# Fitting a helical minibinder to CGI-121

The site on kinase binding protein CGI-121 posed a problem of mixed chemistry. Its helices placed nonpolar side chains among many acidic ones and a few arginines, so a binder had to cover greasy surface without burying charges that lacked partners.

Target sequence: MDRITCEIHRATARIDDKIAFLHRVRAIADTYETHIILFDADLMAGEKHVRTALEHAYRSYAAGTPIANSLEMEVLLYAAGTRQCLVATNFGIHQGENRLYTCICPPAAGARKELAAVMTFVEEEFGGIDEAKAERLMEAFGITRDELEAVGEDRIAELVLERVALLDVYR

Starting binder: NIEIVIVLMILRYLIRNVRREIKRLRRSGSSSEDIRIYIKLLKILVKLRREYLKKFVEEIENQ

The two are predicted to dock like this:
Amino acid sequence: MDRITCEIHRATARIDDKIAFLHRVRAIADTYETHIILFDADLMAGEKHVRTALEHAYRSYAAGTPIANSLEMEVLLYAAGTRQCLVATNFGIHQGENRLYTCICPPAAGARKELAAVMTFVEEEFGGIDEAKAERLMEAFGITRDELEAVGEDRIAELVLERVALLDVYR
Amino acid sequence: NIEIVIVLMILRYLIRNVRREIKRLRRSGSSSEDIRIYIKLLKILVKLRREYLKKFVEEIENQ
């Protein structure tokens, strides 16, 4: 199976109208014949979480067995480790201030430039997983303190990746 | 590799159930020897879960 190639960018955006923002992003995606997936970086356990969600969703589509009606939603379902679209939307954009992983799949020259009109790309990492983020991830993925202590507190991102992969077992 | 994910799921379940059994034995006033056997089992399961989590992550990185 060929590996999926995506541009993975980090961005910030102030979003006053979520629906209008998504419509504009969709229009850019259609213009450049690509898919643009937006992840709430505050709920993502880093770039590896983004990549593994993308890989699972593309594999699901290649097999002809997607859970969702769109690739964009399928990626969010895997990112969240859930079959429930409503729950998975929490991993996308929100009204107000957003820190985003912005993915362009496949890479598309010019799409990033068009997106710069509605978001600010940043070159610095969003940082590691501090205690507040670890608690958000534990709540979002149903990871207990006992579970985390058993494997080591510095391995929370790995437990999130496990939850993402587990969706293939349950689906 | 779905096999590794299934093993991880099973280990997570077993660890949870062994922890629950240790709590039950402590509340019931069971002998320290009985509790020690379950604690030894828990340590083995945790070690295995750590090893399989490492294998899982390595497999992801090799994709």
């Amino acid at each position: 199976m060929d590996r999926i190639t995506c541009e993975i960018h980090r961005a910030t955006a102030r979003i006053d109208d979520k629906i209008a923002f998504l419509h504009r992003v969709r229009a850019i995606a259609d213009t450049y014949e690509t898919h643009i997936i937006l992840f709430d970086a505050d709920l993502m356990a880093g770039e590896k979480h983004v990549r593994t969600a993308l890989e699972h969703a593309y594999r699901s589509y290649a097999a002809g067995t997607p859970i969702a009606n769109s690739l964009e939603m399928e990626v969010l379902l895997y990112a969240a480790g859930t079959r429930q679209c409503l729950v998975a939307t929490n991993f996308g954009i929100h009204q107000g201030e957003n820190r985003l992983y912005t993915c362009i799949c496949p890479p598309a020259a010019g799409a990033r430039k068009e997106l710069a009109a509605v978001m600010t790309f940043v070159e610095e990492e969003f940082g590691g997983i501090d205690e507040a983020k670890a608690e958000r991830l534990m709540e979002a993925f149903g990871i207990t303190r006992d579970e985390l202590e058993a494997v080591g507190e510095d391995r929370i991102a790995e437990l999130v990746l496990e939850r993402v992969a587990l969706l293939d077992v349950y689906r | 590799n779905i096999e590794i994910v299934i093993v991880l799921m099973i280990l997570r379940y077993l660890i949870r159930n062994v922890r629950r059994e240790i709590k039950r034995l402590r509340r019931s006033g069971s002998s320290s020897e009985d509790i020690r056997i379950y604690i030894k089992l828990l340590k083995i399961l945790v070690k295995l879960r750590r090893e399989y989590l490492k294998k899982f992550v390595e497999e992801i990185e090799n994709q």

Every structure here was predicted, and every verdict on binding was drawn from those predictions without experimental measurement. The binder had 63 residues and met the target with two helices. At each step, a script mutated the best design so far, called the template, and the variant was compared with it.

## The second helix and the target's acids

Step 1 combined R49Y, L53K and F56Y, and by the model the variant was far less likely to bind. In the template, R49 formed salt bridges with target E147 and E162, L53 lay against target V151, R155 and E158, and F56 covered target L161, E162 and A165. The variant had no reliable pose, so the damage could not be traced to one mutation.

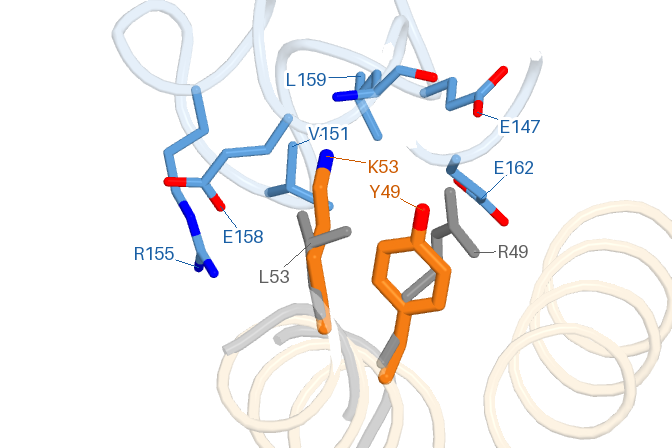
R49Y and L53K are overlaid on the template's pose near target E147, V151 and E162, with old side chains gray, new ones orange and target residues blue. The close-ups each come from a single predicted structure, whose polar contacts are dashed; a bond that most other predictions lack is treated as absent in the text.

In step 2, V46A, R49G and Q63N were expected to hurt badly. Binder V46 had rested on target A150, while Q63 hardly reached the target. No trustworthy pose emerged. Shrinking two interface residues may have left too little surface, and glycine also tends to destabilize helices.

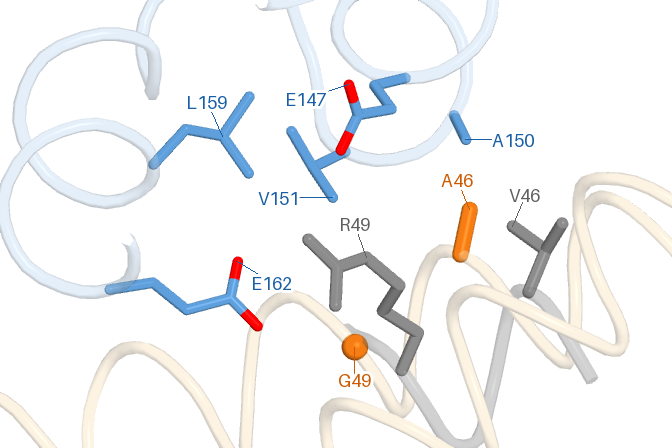
R49G and V46A are shown near target E147, A150, V151 and E162.

Step 3 paired I2R with R49F, leaving predicted binding much less likely. Binder F49 traded the salt bridges for nonpolar contact with target V151 and L159. R2 still touched target V169, as I2 had, and hydrogen-bonded to the backbone there and at D168. Meanwhile, binder M9 lost V169, and binder R50 sat near the like charge of target R155. Those side effects may have outweighed the new contacts.

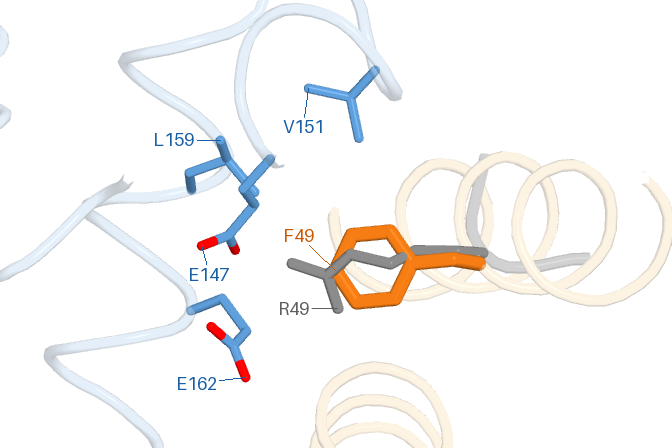
R49F is shown among target E147, V151, L159 and E162.

## Across the target's C-terminal helix

R12K, F56Y and Q63D, in step 4, were also expected to hurt greatly. Binder R12 had bridged to target E162, but K12 lay against target Y170 in a shifted pose. Y56 left the phenylalanine's patch for target V169 and a hydrogen bond to D168, and D63 made no lasting contact. Binder I2 and V5 also lost packing, suggesting a poorer overall fit.

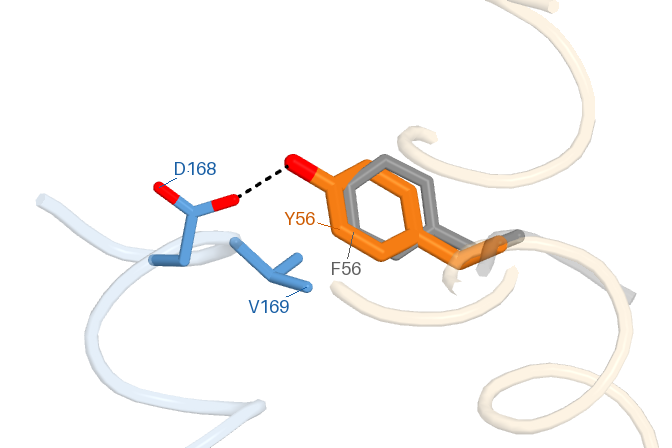
F56Y is shown near target D168 and V169, with the old binder overlaid on the new pose.

Step 5 made two conservative mutations, I6L and R19K, and the model judged binding far less likely. Binder I6 had packed against target V169, and R19 against target D146. Their replacements only grazed those partners, and binder R12 lost its packing with target E147. Shape and reach apparently mattered even when hydrophobicity and charge were preserved.

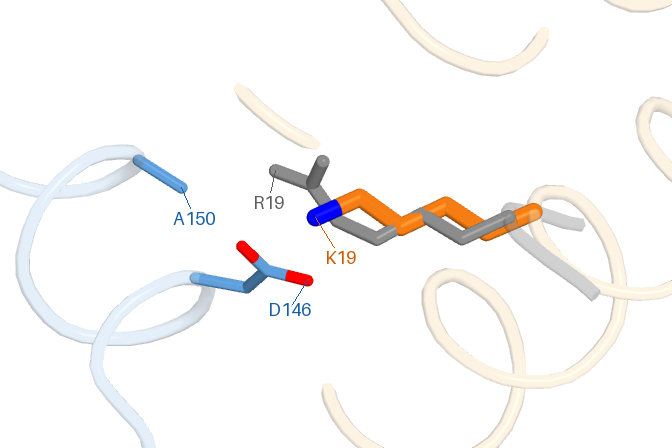
R19K is shown beside target D146 and A150.

With E3M, M9A and R50K in step 6, the predicted chance of binding stayed about the same, and the template was retained. Binder position 3 remained off the interface. A9 gave up most of methionine's contact with target L166, V169 and Y170, while K50 kept target V151 but lost arginine's hydrogen bonds. The contacts did not explain why these losses cost so little.

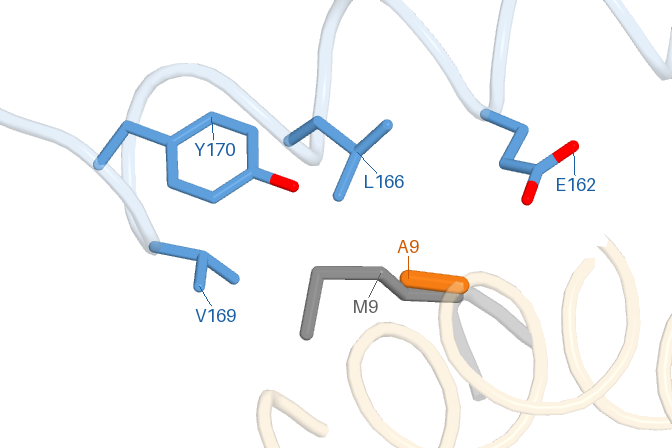
M9A is shown facing target E162, L166, V169 and Y170.

Step 7 introduced V5D, K54F and F56R, which were expected to hurt severely. Binder V5 had covered target A165, L166 and V169, but in the variant's different pose D5 scarcely reached V169. R56 moved onto that valine, and F54 lost lysine's faint contact with target R155. Charged groups are costly to strip of water, which probably made them poor partners for the nonpolar patches.

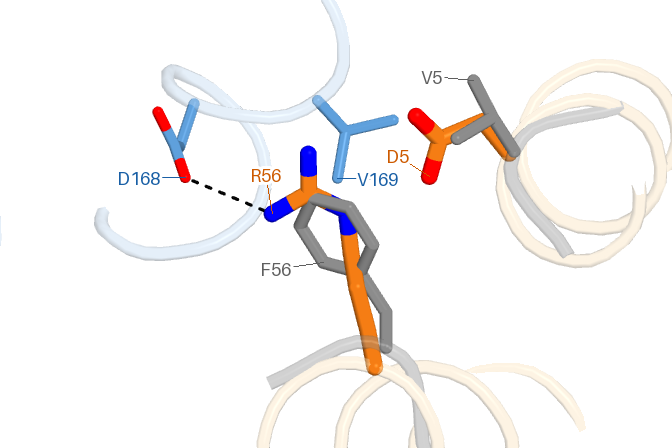
F56R and V5D are shown near target D168 and V169, with the old binder overlaid on the new pose.

## Around the target's R155 and E162

Step 8 joined R49F to K54D, and the variant was more likely to bind, by the model. It became the template. Binder F49 again settled on target V151 and L159, removing an arginine that had sat near target R163. D54 formed a salt bridge with target R155, where lysine had offered a like charge, although binder V5 lost target V169. Since R49F also appeared in step 3, its outcome evidently depended on the accompanying mutation: I2R may have hurt, K54D may have helped, or both.

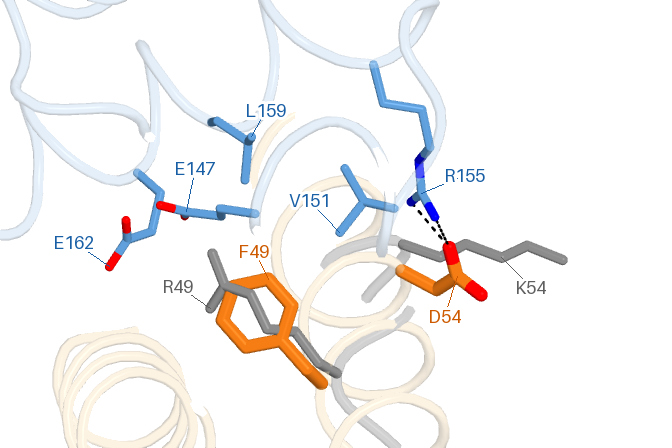
R49F and K54D are shown with target V151, R155, L159 and E162.

In step 9, L8D, R12Q, F56E and I60N made predicted binding far less likely, with no dependable pose. The template's L8 and F56 had touched target E162, R12 had bridged to target E147 and E162, and I60 had packed against target K48 and L161. Removing a positive charge while adding acids beside E162 plausibly caused repulsion, on top of the lost nonpolar surface.

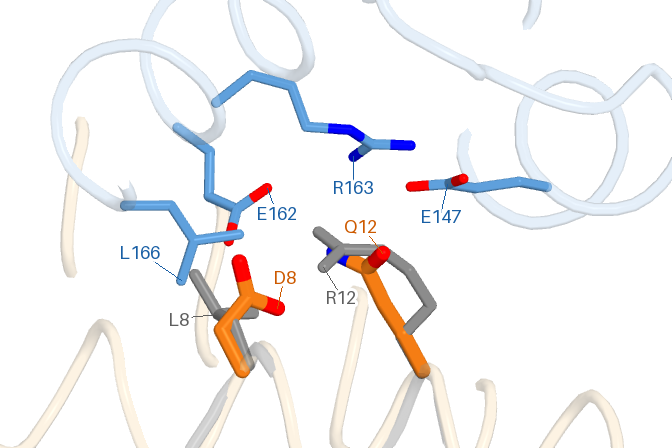
R12Q and L8D are overlaid on the template's pose near target E147, E162 and R163.

I6R, D54Y and F56N followed in step 10 and were expected to do great harm. They removed the binder's isoleucine from target V169, its acid from target R155 and its ring from target L161 and A165. Any of these could have mattered, and the pose was too uncertain to distinguish them.

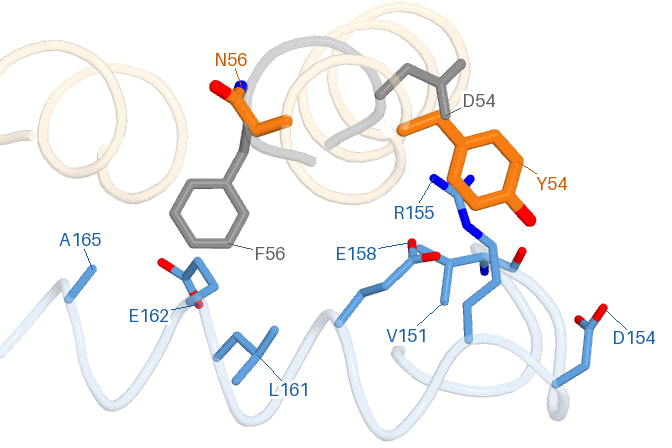
D54Y and F56N are overlaid on the template's pose near target R155, L161 and A165.

Step 11 brought E3M, L8I and I15M, which were expected to help and were carried forward. Binder I8 packed against target E162 as leucine had, and positions 3 and 15 had no persistent target contact before or after. Binder F49 gained contact with target E147, hinting at a subtle adjustment, but the contacts offered no clear explanation.

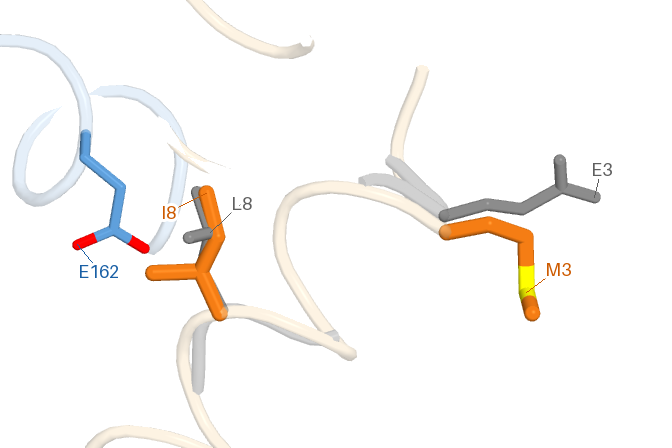
L8I and E3M are shown with target E162.

For step 12, the mutations were I2L, V5Y, I8S and R50G, and modelled binding became much less likely. Binder L2 only brushed target V169, Y5 kept target L166 but lost A165, and G50 lost arginine's hydrogen bond to the target's A150 backbone. Binder I6 and M9 also shed packing. S8 and binder Y52 gained hydrogen bonds to target E162, which apparently could not replace the close nonpolar fit.

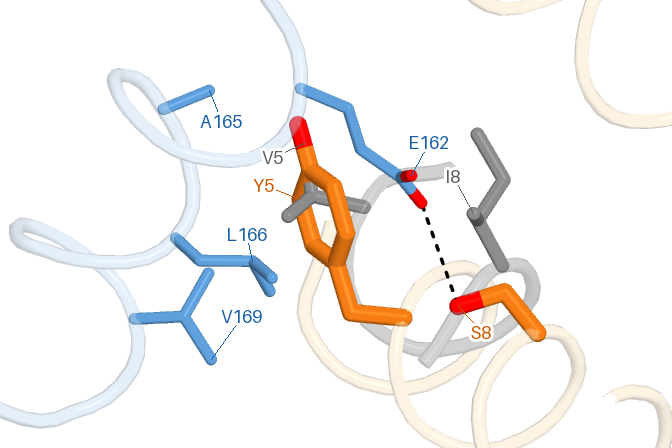
V5Y and I8S are shown near target E162, A165, L166 and V169.

## The edges of the interface

Step 13 combined Y13E, I35L, K40E and V46K, giving a design more likely to bind, by the model, and a new template. Only position 46 among them touched the target. Like valine, K46 lay on target A150, but its longer, charged side chain also formed salt bridges with target D146 and E149. Binder M15 gained packing on target D146 and E147, while binder R19 and L53 lost some. The lysine was a plausible source of the gain, though it was never tested alone.

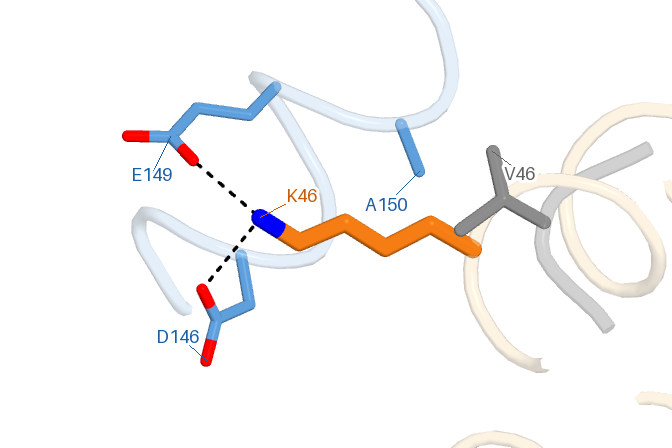
V46K is shown beside target D146, E149 and A150.

S32P and R50K, in step 14, were expected to make little difference and were not adopted. Binder position 32 stayed away from the target. K50 kept target V151, lost the hydrogen bond to A150 and sat near target R155. As in step 6, that hydrogen bond appeared dispensable.

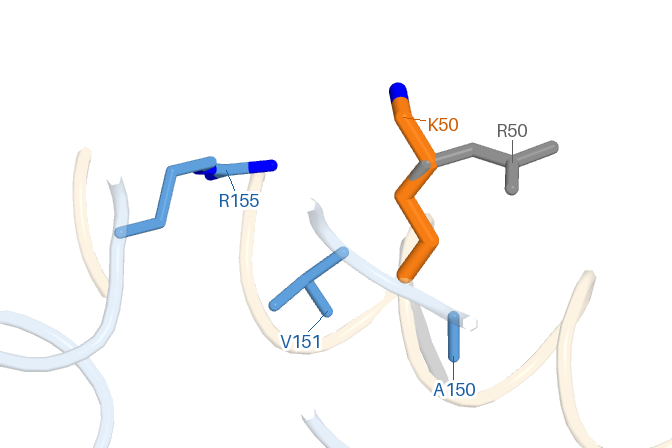
R50K is shown near target A150, V151 and R155.

Step 15 tried I2P and I60K, and the predicted likelihood of binding fell sharply. Binder P2 lost isoleucine's contact with target V169. K60 left target L161 and merely skimmed T65 and D168, and binder R50 lost packing on target A150. The two isoleucines may have held down the binder's ends.

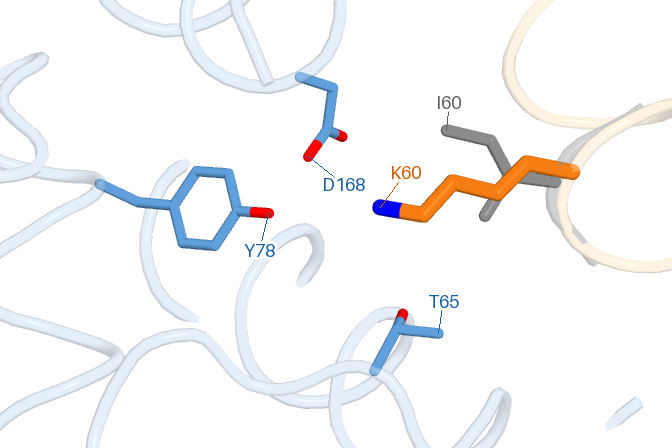
I60K is shown near target T65, Y78 and D168, with the old binder overlaid on the new pose.

In step 16, M9V, K46Y and L53K were expected to hurt heavily, and no convincing pose was found. Binder M9 had touched target L166 and Y170, K46 had paired with target D146 and E149, and L53 had lain on target V151, E158 and L159. Because alanine at binder position 9 had been tolerated, the lost salt bridges and the charge at 53 seemed likelier causes, although valine's branching could have contributed.

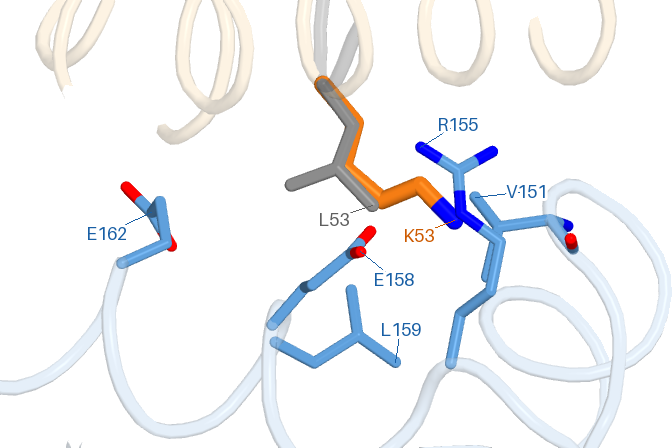
L53K is overlaid on the template's pose near target V151, E158 and L159.

## The whole interface

The best design came from step 13 and carried the mutations of steps 8, 11 and 13. By the model, it was far more likely to bind than the starting design, and its interface was predicted with confidence.

Final binder: NIMIVIVIMILRELMRNVRREIKRLRRSGSSSEDLRIYIELLKILKKLFREYLDKFVEEIENQ

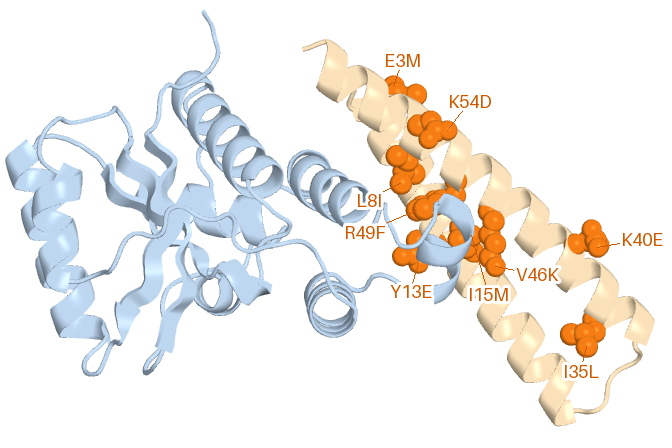
The final complex is shown with the target pale blue, the binder pale orange and side chains that differ from the start as orange spheres.

The predictions favored a nonpolar core with matched charges around it, though mutations always came in groups and individual roles remained inferences. Binder I2 and I6 covered target V169, and V5 covered target A165 and L166. Binder F49 and L53 met target V151 and L159, while F56 and I60 met target L161. Every variant that replaced F56 fared far worse, even with tyrosine.

For charge, the predictions favored binder R12 against target E147 and E162, binder R19 and K46 against the acidic edge around D146, and binder D54 against target R155. Binder positions 9 and 50 allowed some latitude. The predictions argued against putting charged or small polar residues on the nonpolar patches, adding acids beside target E162, and trading close packing for extra hydrogen bonds.